Interviewer: The target is a DUF255 domain-containing protein from Sulfurimonas: MRKLLLIALLATLSFAQSYKDFARDYGYETVYSVAFAKAKKEKKPILMVQVTNYCPWCRKLEKKVLAKEKINTDIHKRFIPLIVNREEAVLPKRFTTPIVPVTYIIDYKDDTKFTKIMGYKNKKDFAHLIK

The starting antibody Fv is: VH: EVQLVQSGAEVKKPGESLRISCKGSGYTFTDYTIEWVRQMPGKGLEWMGDIQPLYSDITYSPSFQGHVTISADKSISTAYLQWSSLKASDTAMYYCARSKNGFLRYFDYWGQGTLVTVSS VL: DIVMTQTPLSLPVTPGEPASISCKSSQSLTDGNGIPNLLTWYLQKPGQSPQLLIYWGSKRFSGVPDRFSGSGSGTDFTLKISRVEAEDVGVYYCQNTRQEPLTFGQGTKLEIK

Designer: Every structure and every change in binding here is a computed prediction, and none is measured.

Interviewer: Numbering sequentially along each chain, the first mutant is heavy-chain Phe103Leu, in CDR-H3. What happens?

Designer: The starting antibody has no reliable placement on the target, so the phenylalanine's contacts are unknown. The mutant comes out ahead in the prediction and becomes the parent sequence. Leu103 rests against target Thr96, Thr97 and Pro98. With the loop as it stands, the smaller hydrophobic side chain may fit that stretch more easily.

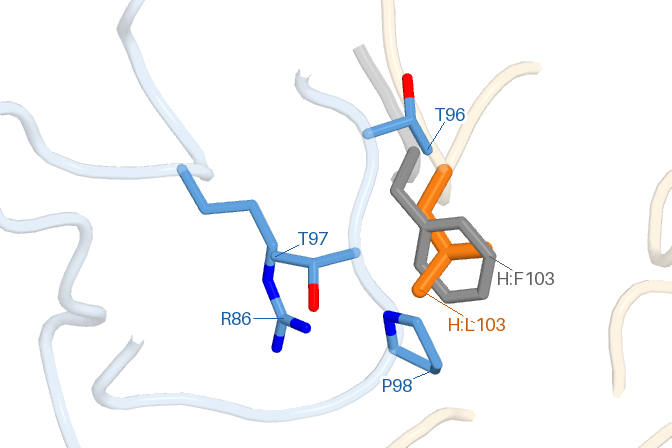
Heavy-chain Phe103Leu, with the old side chain gray, the new one orange, and target Arg86, Thr96, Thr97 and Pro98 blue. Here and below, any dashes link polar atoms that lie close in one sampled model; the description keeps to bonds found in a majority of the models.

Interviewer: What about heavy-chain Ser56Asp + light-chain Glu100Tyr?

Designer: Ser56, in CDR-H2, has no consistent contact, while Glu100, in CDR-L3, forms a salt bridge with target Lys93. This mutant scores above the parent sequence, and both edits stay. Asp56 also finds no steady partner, but Tyr100 lies against that lysine, which gains a hydrogen bond from the heavy-chain Asp57 backbone and is no longer close to heavy-chain Arg105. Aromatic packing and less repulsion between positive charges may explain the gain, though neither edit is isolated.

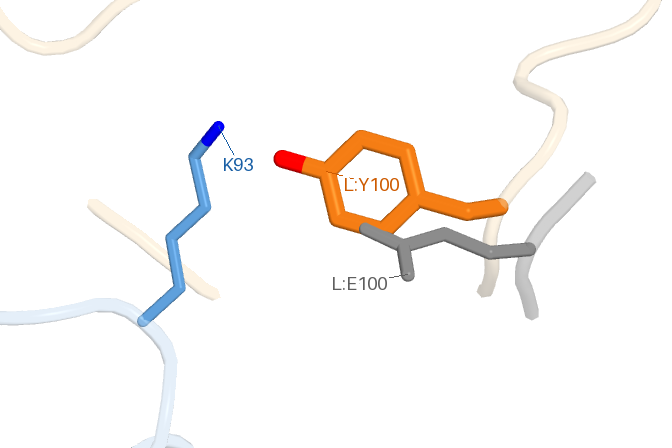
Light-chain Glu100Tyr beside target Lys93.

Interviewer: And heavy-chain Gln52Leu + Tyr55Phe + light-chain Thr30Leu?

Designer: In CDR-H2, Gln52 grazes target Val90. Tyr55 covers target Tyr32, Val90, Leu91 and Pro92 and hydrogen-bonds to the valine's backbone. Thr30, in CDR-L1, has no stable contact. Together the edits are predicted to stabilize the complex, and all are kept.

Leu52 now packs against the valine, and Phe55 covers the same patch without the hydrogen bond, so nonpolar side chains seem to suit this largely hydrophobic surface. Leu30 makes no steady contact, but its neighbors change partners. Light-chain Asp31 forms a salt bridge with target Arg86, and light-chain Gly32 and Asn33 make backbone hydrogen bonds with target Pro98, which light-chain Ile35 releases.

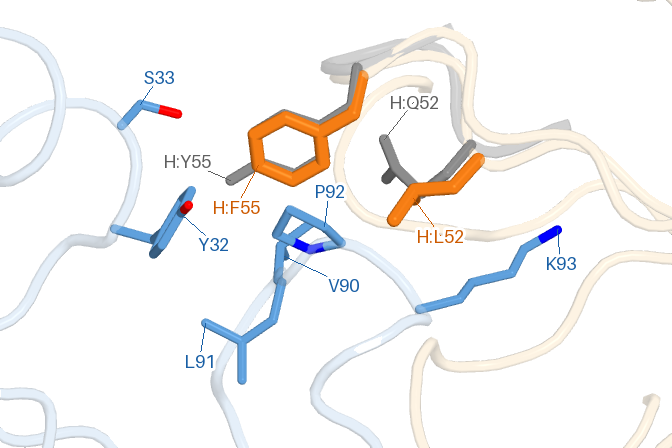
Heavy-chain Gln52Leu + Tyr55Phe with target Tyr32, Val90, Leu91 and Pro92.

Interviewer: How does heavy-chain Ile51Pro + Leu52Ile + Leu103His fare?

Designer: Ile51 brushes target Lys93, Leu52 sits on target Val90, and Leu103 meets target Thr96 and Pro98. The mutant scores far below the parent sequence and has no dependable binding position. Proline may distort the strand entering CDR-H2, but isoleucine's different branching or histidine's polarity could also be responsible.

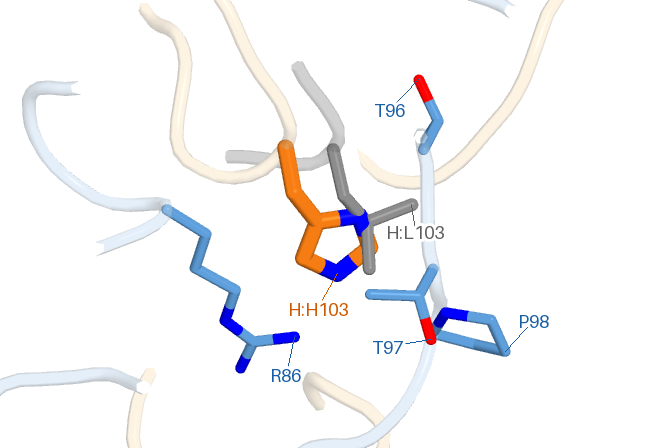
Heavy-chain Leu103His with target Arg86, Thr96, Thr97 and Pro98.

Interviewer: What of heavy-chain Asp50Ser + Leu104Trp + light-chain Gly32Thr?

Designer: Asp50, in CDR-H2, forms a salt bridge with target Lys93. Leu104, in CDR-H3, leans on target Arg86 and Glu87, and Gly32 has its backbone bond to target Pro98. This is a much poorer predicted binder, with no trustworthy placement. Losing the charge pair, adding a bulky ring and restricting a flexible glycine position are all plausible causes.

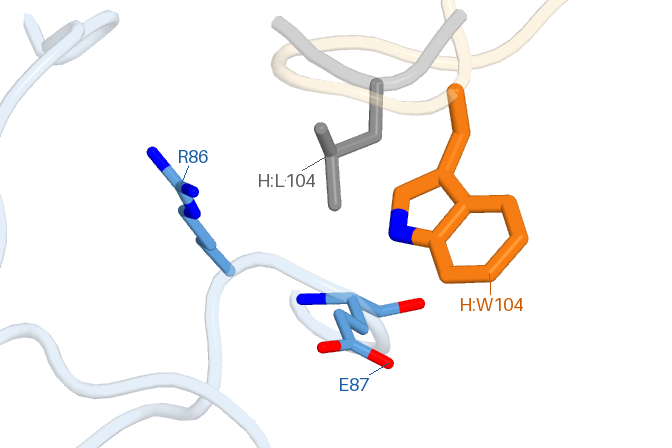
Heavy-chain Leu104Trp, overlaid on the parent sequence's pose, with target Arg86 and Glu87.

Interviewer: And heavy-chain Asp57Val + Asn101Arg?

Designer: Asp57, in CDR-H2, holds target Lys93 through packing and hydrogen bonds. Asn101, in CDR-H3, lightly touches target Ala89, Val90 and Leu91. The pair is predicted to destabilize the complex severely, leaving its arrangement uncertain. Valine cannot make aspartate's side-chain hydrogen bond, and arginine may be too long or too positive for this site.

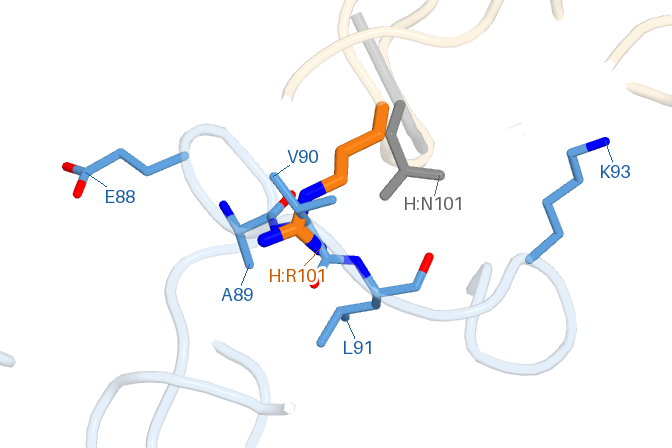
Heavy-chain Asn101Arg, overlaid on the parent sequence's pose, with target Ala89, Val90 and Leu91.

Interviewer: What does heavy-chain Leu52Gln + Phe55Tyr do?

Designer: It restores the starting residues where Leu52 contacts target Val90 and Phe55 covers the surrounding patch. The mutant is predicted to bind more weakly. Tyr55 regains its hydrogen bond, but Gln52 only skims target Val90 and Lys93. Heavy-chain Asp31 and Leu54 also leave the valine, and light-chain Asn33 loses its bond to target Pro98. Since light-chain Leu30 is still present, the nonpolar pair appears useful in itself, probably because enclosing the valine is worth more than that regained bond.

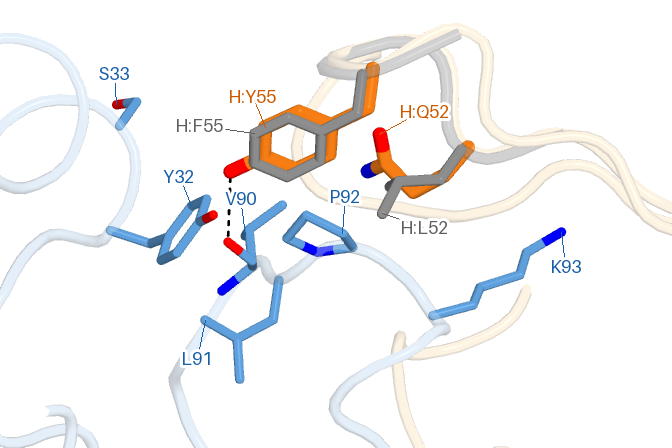
Heavy-chain Leu52Gln + Phe55Tyr with target Tyr32, Val90, Leu91, Pro92 and Lys93.

Interviewer: How about heavy-chain Ile58Val + Arg105Lys + light-chain Tyr100Lys?

Designer: Ile58, in CDR-H2, just reaches target Lys93, and Tyr100 lies against it. Arg105, in CDR-H3, has no steady partner. The mutant comes out far behind in the prediction and cannot be placed with confidence. I suspect the new positive charge beside the target's lysine, although the two conservative edits cannot be cleared.

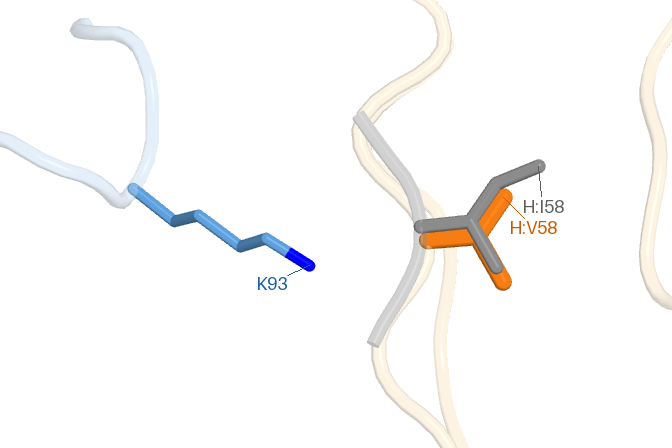
Heavy-chain Ile58Val beside target Lys93.

Interviewer: And heavy-chain Leu103Phe + Leu104Asn?

Designer: Leu103 rests on target Thr96 and Pro98, and Leu104 on target Arg86 and Glu87. The mutant is predicted to bind more tightly and becomes the parent sequence. Phe103 takes over the packing on that arginine and glutamate, while Asn104 hydrogen-bonds to the glutamate's backbone. Light-chain Asn33 gives up its backbone bond to target Pro98. Phenylalanine is the starting residue at 103, so its value seems to depend on its neighbor: asparagine may free the surface that Leu104 occupies.

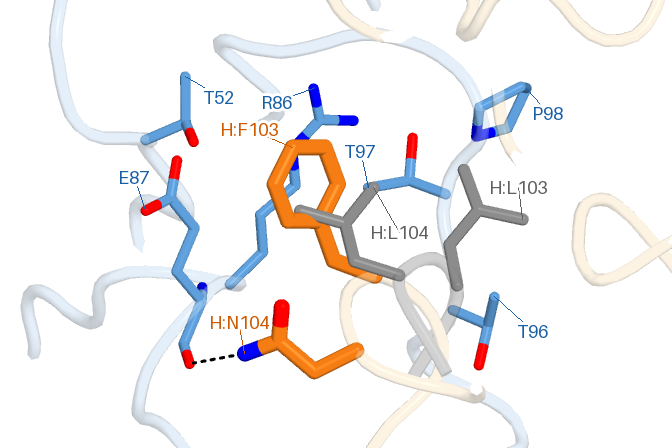
Heavy-chain Leu103Phe + Leu104Asn with target Arg86, Glu87, Thr96 and Pro98.

Interviewer: What happens with heavy-chain Asn101Pro + light-chain Gly57Ala?

Designer: Asn101 now hydrogen-bonds to the backbone of target Arg86 and Ala89. Gly57, in CDR-L2, has no regular contact. This one scores below the parent sequence. Pro101 touches target Val90, and Ala57 gains no partner. Proline cannot donate hydrogen bonds, which is the likelier explanation, though the alanine may contribute.

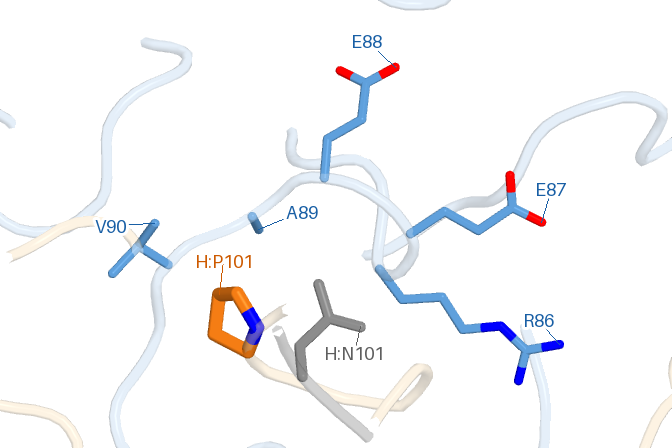
Heavy-chain Asn101Pro with target Arg86 through Val90.

Interviewer: And light-chain Gly32Ile + Asn33Ile?

Designer: Gly32 bonds backbone to backbone with target Pro98, while Asn33 contacts target Val100 and hydrogen-bonds to its backbone. The mutant is predicted to bind far more weakly. Ile32 presses on the proline without the hydrogen bond, and Ile33 has no lasting contact. Two branched side chains probably keep CDR-L1 from the shape that matches the target's backbone.

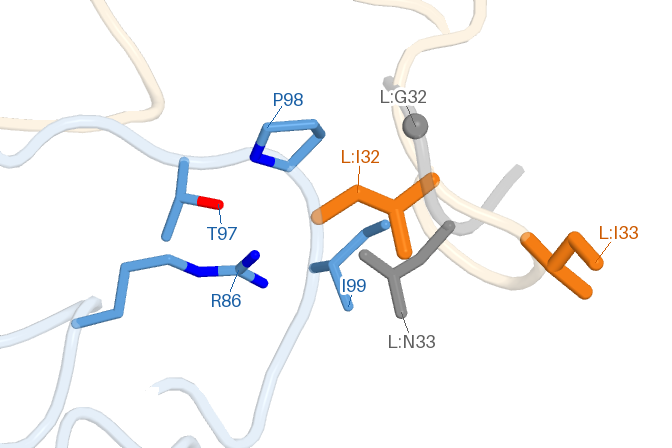
Light-chain Gly32Ile + Asn33Ile, with the old binder overlaid on the new pose, near target Arg86, Thr97, Pro98 and Ile99.

Interviewer: How does heavy-chain Asp31Asn + Gly102Asp do?

Designer: Asp31, in CDR-H1, sits against target Val90, and Gly102, in CDR-H3, grazes target Thr96. The result is a poorer predicted binder. Yet Asn31 keeps its contact, and Asp102 adds packing and a hydrogen bond with the threonine. The contacts don't explain the loss, though giving up glycine's flexibility might.

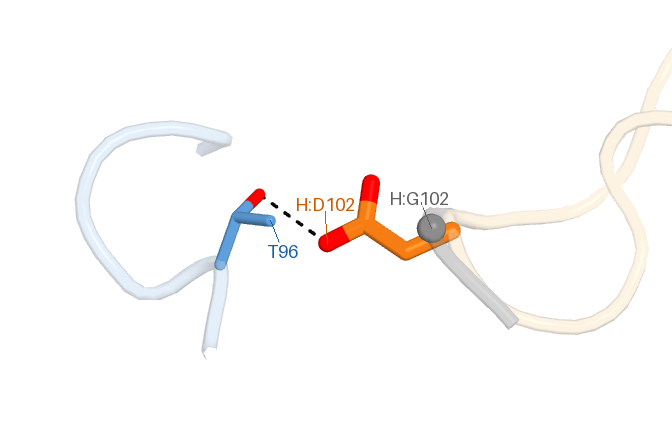
Heavy-chain Gly102Asp beside target Thr96.

Interviewer: What about heavy-chain Leu52Tyr + Phe55Pro?

Designer: Both old residues contact target Val90, with Phe55 also spanning target Tyr32, Leu91 and Pro92. In the prediction this mutant comes out far behind, with no reliable binding position. Tyrosine may crowd the valine, while proline removes a broad ring and could bend the loop.

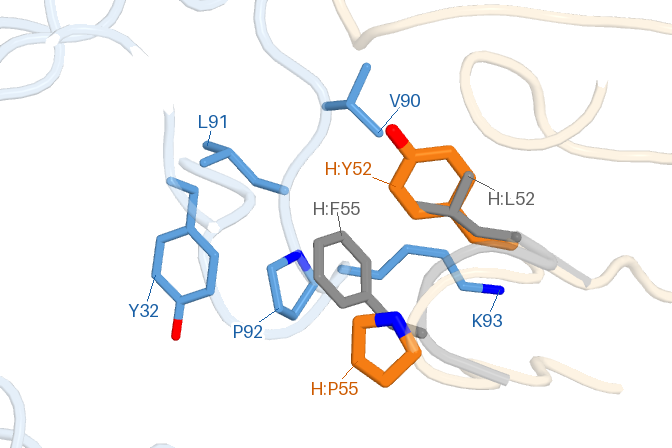
Heavy-chain Leu52Tyr + Phe55Pro, overlaid on the parent sequence's pose, with target Tyr32, Val90, Leu91 and Pro92.

Interviewer: And heavy-chain Asn101Pro + Phe103Leu?

Designer: Asn101 bonds to the backbone of target Arg86 and Ala89, and Phe103 lies on target Arg86 and Glu87. These edits are predicted to destabilize the complex. Leu103 keeps the same partners, but Pro101 only brushes the arginine. Both Pro101 mutants lose the asparagine's hydrogen bonds, suggesting those matter, although neither changes it alone.

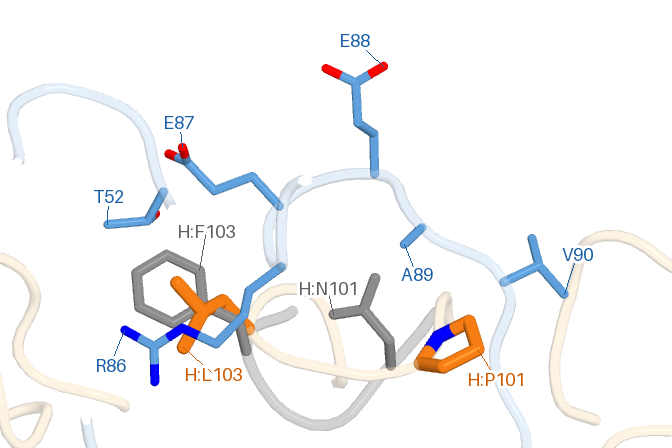
Heavy-chain Asn101Pro + Phe103Leu with target Arg86, Glu87, Ala89 and Val90.

Interviewer: Which design is best overall?

Designer: The parent sequence that emerges from heavy-chain Leu103Phe + Leu104Asn: VH: EVQLVQSGAEVKKPGESLRISCKGSGYTFTDYTIEWVRQMPGKGLEWMGDILPLFDDITYSPSFQGHVTISADKSISTAYLQWSSLKASDTAMYYCARSKNGFNRYFDYWGQGTLVTVSS VL: DIVMTQTPLSLPVTPGEPASISCKSSQSLLDGNGIPNLLTWYLQKPGQSPQLLIYWGSKRFSGVPDRFSGSGSGTDFTLKISRVEAEDVGVYYCQNTRQYPLTFGQGTKLEIK

It is a far better predicted binder than the start, with a confidently modelled interface. Its net edits are heavy-chain Gln52Leu + Tyr55Phe + Ser56Asp + Leu104Asn and light-chain Thr30Leu + Glu100Tyr.

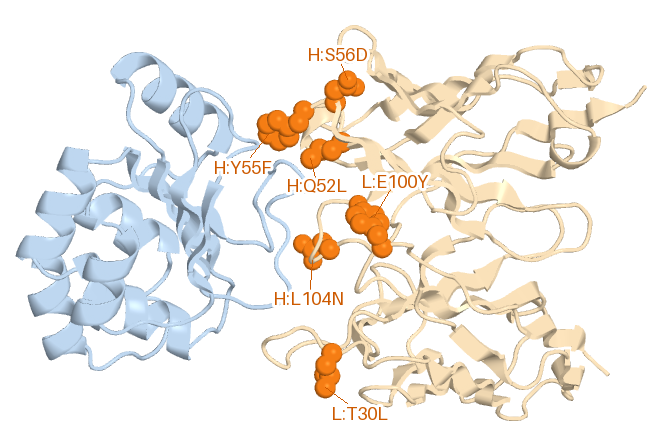
The whole final complex, with the target pale blue, the binder pale orange, and side chains that differ from the start as orange spheres.

Interviewer: So what does this target want from a binder?

Designer: The predictions favor nonpolar cover for target Val90 from heavy-chain Leu52, Leu54 and Phe55, with the ring reaching target Tyr32, Leu91 and Pro92. Around target Lys93, they favor acidic and polar partners, heavy-chain Asp50, Asp57 and Thr59, with aromatic light-chain Tyr100 alongside. Target Arg86 takes a salt bridge from light-chain Asp31 and packing from heavy-chain Phe103. The target's exposed loop backbone suits small hydrogen-bonding residues: heavy-chain Asn101 and Asn104, and light-chain Gly32 and Asn33.

The cautions come from combined edits, so they are less certain for any one position. The predictions favor keeping proline out of the tested CDR-H2 and CDR-H3 positions, avoiding bulk where glycines meet the target, preserving the asparagines that bond to its backbone, and keeping positive charge away from target Lys93.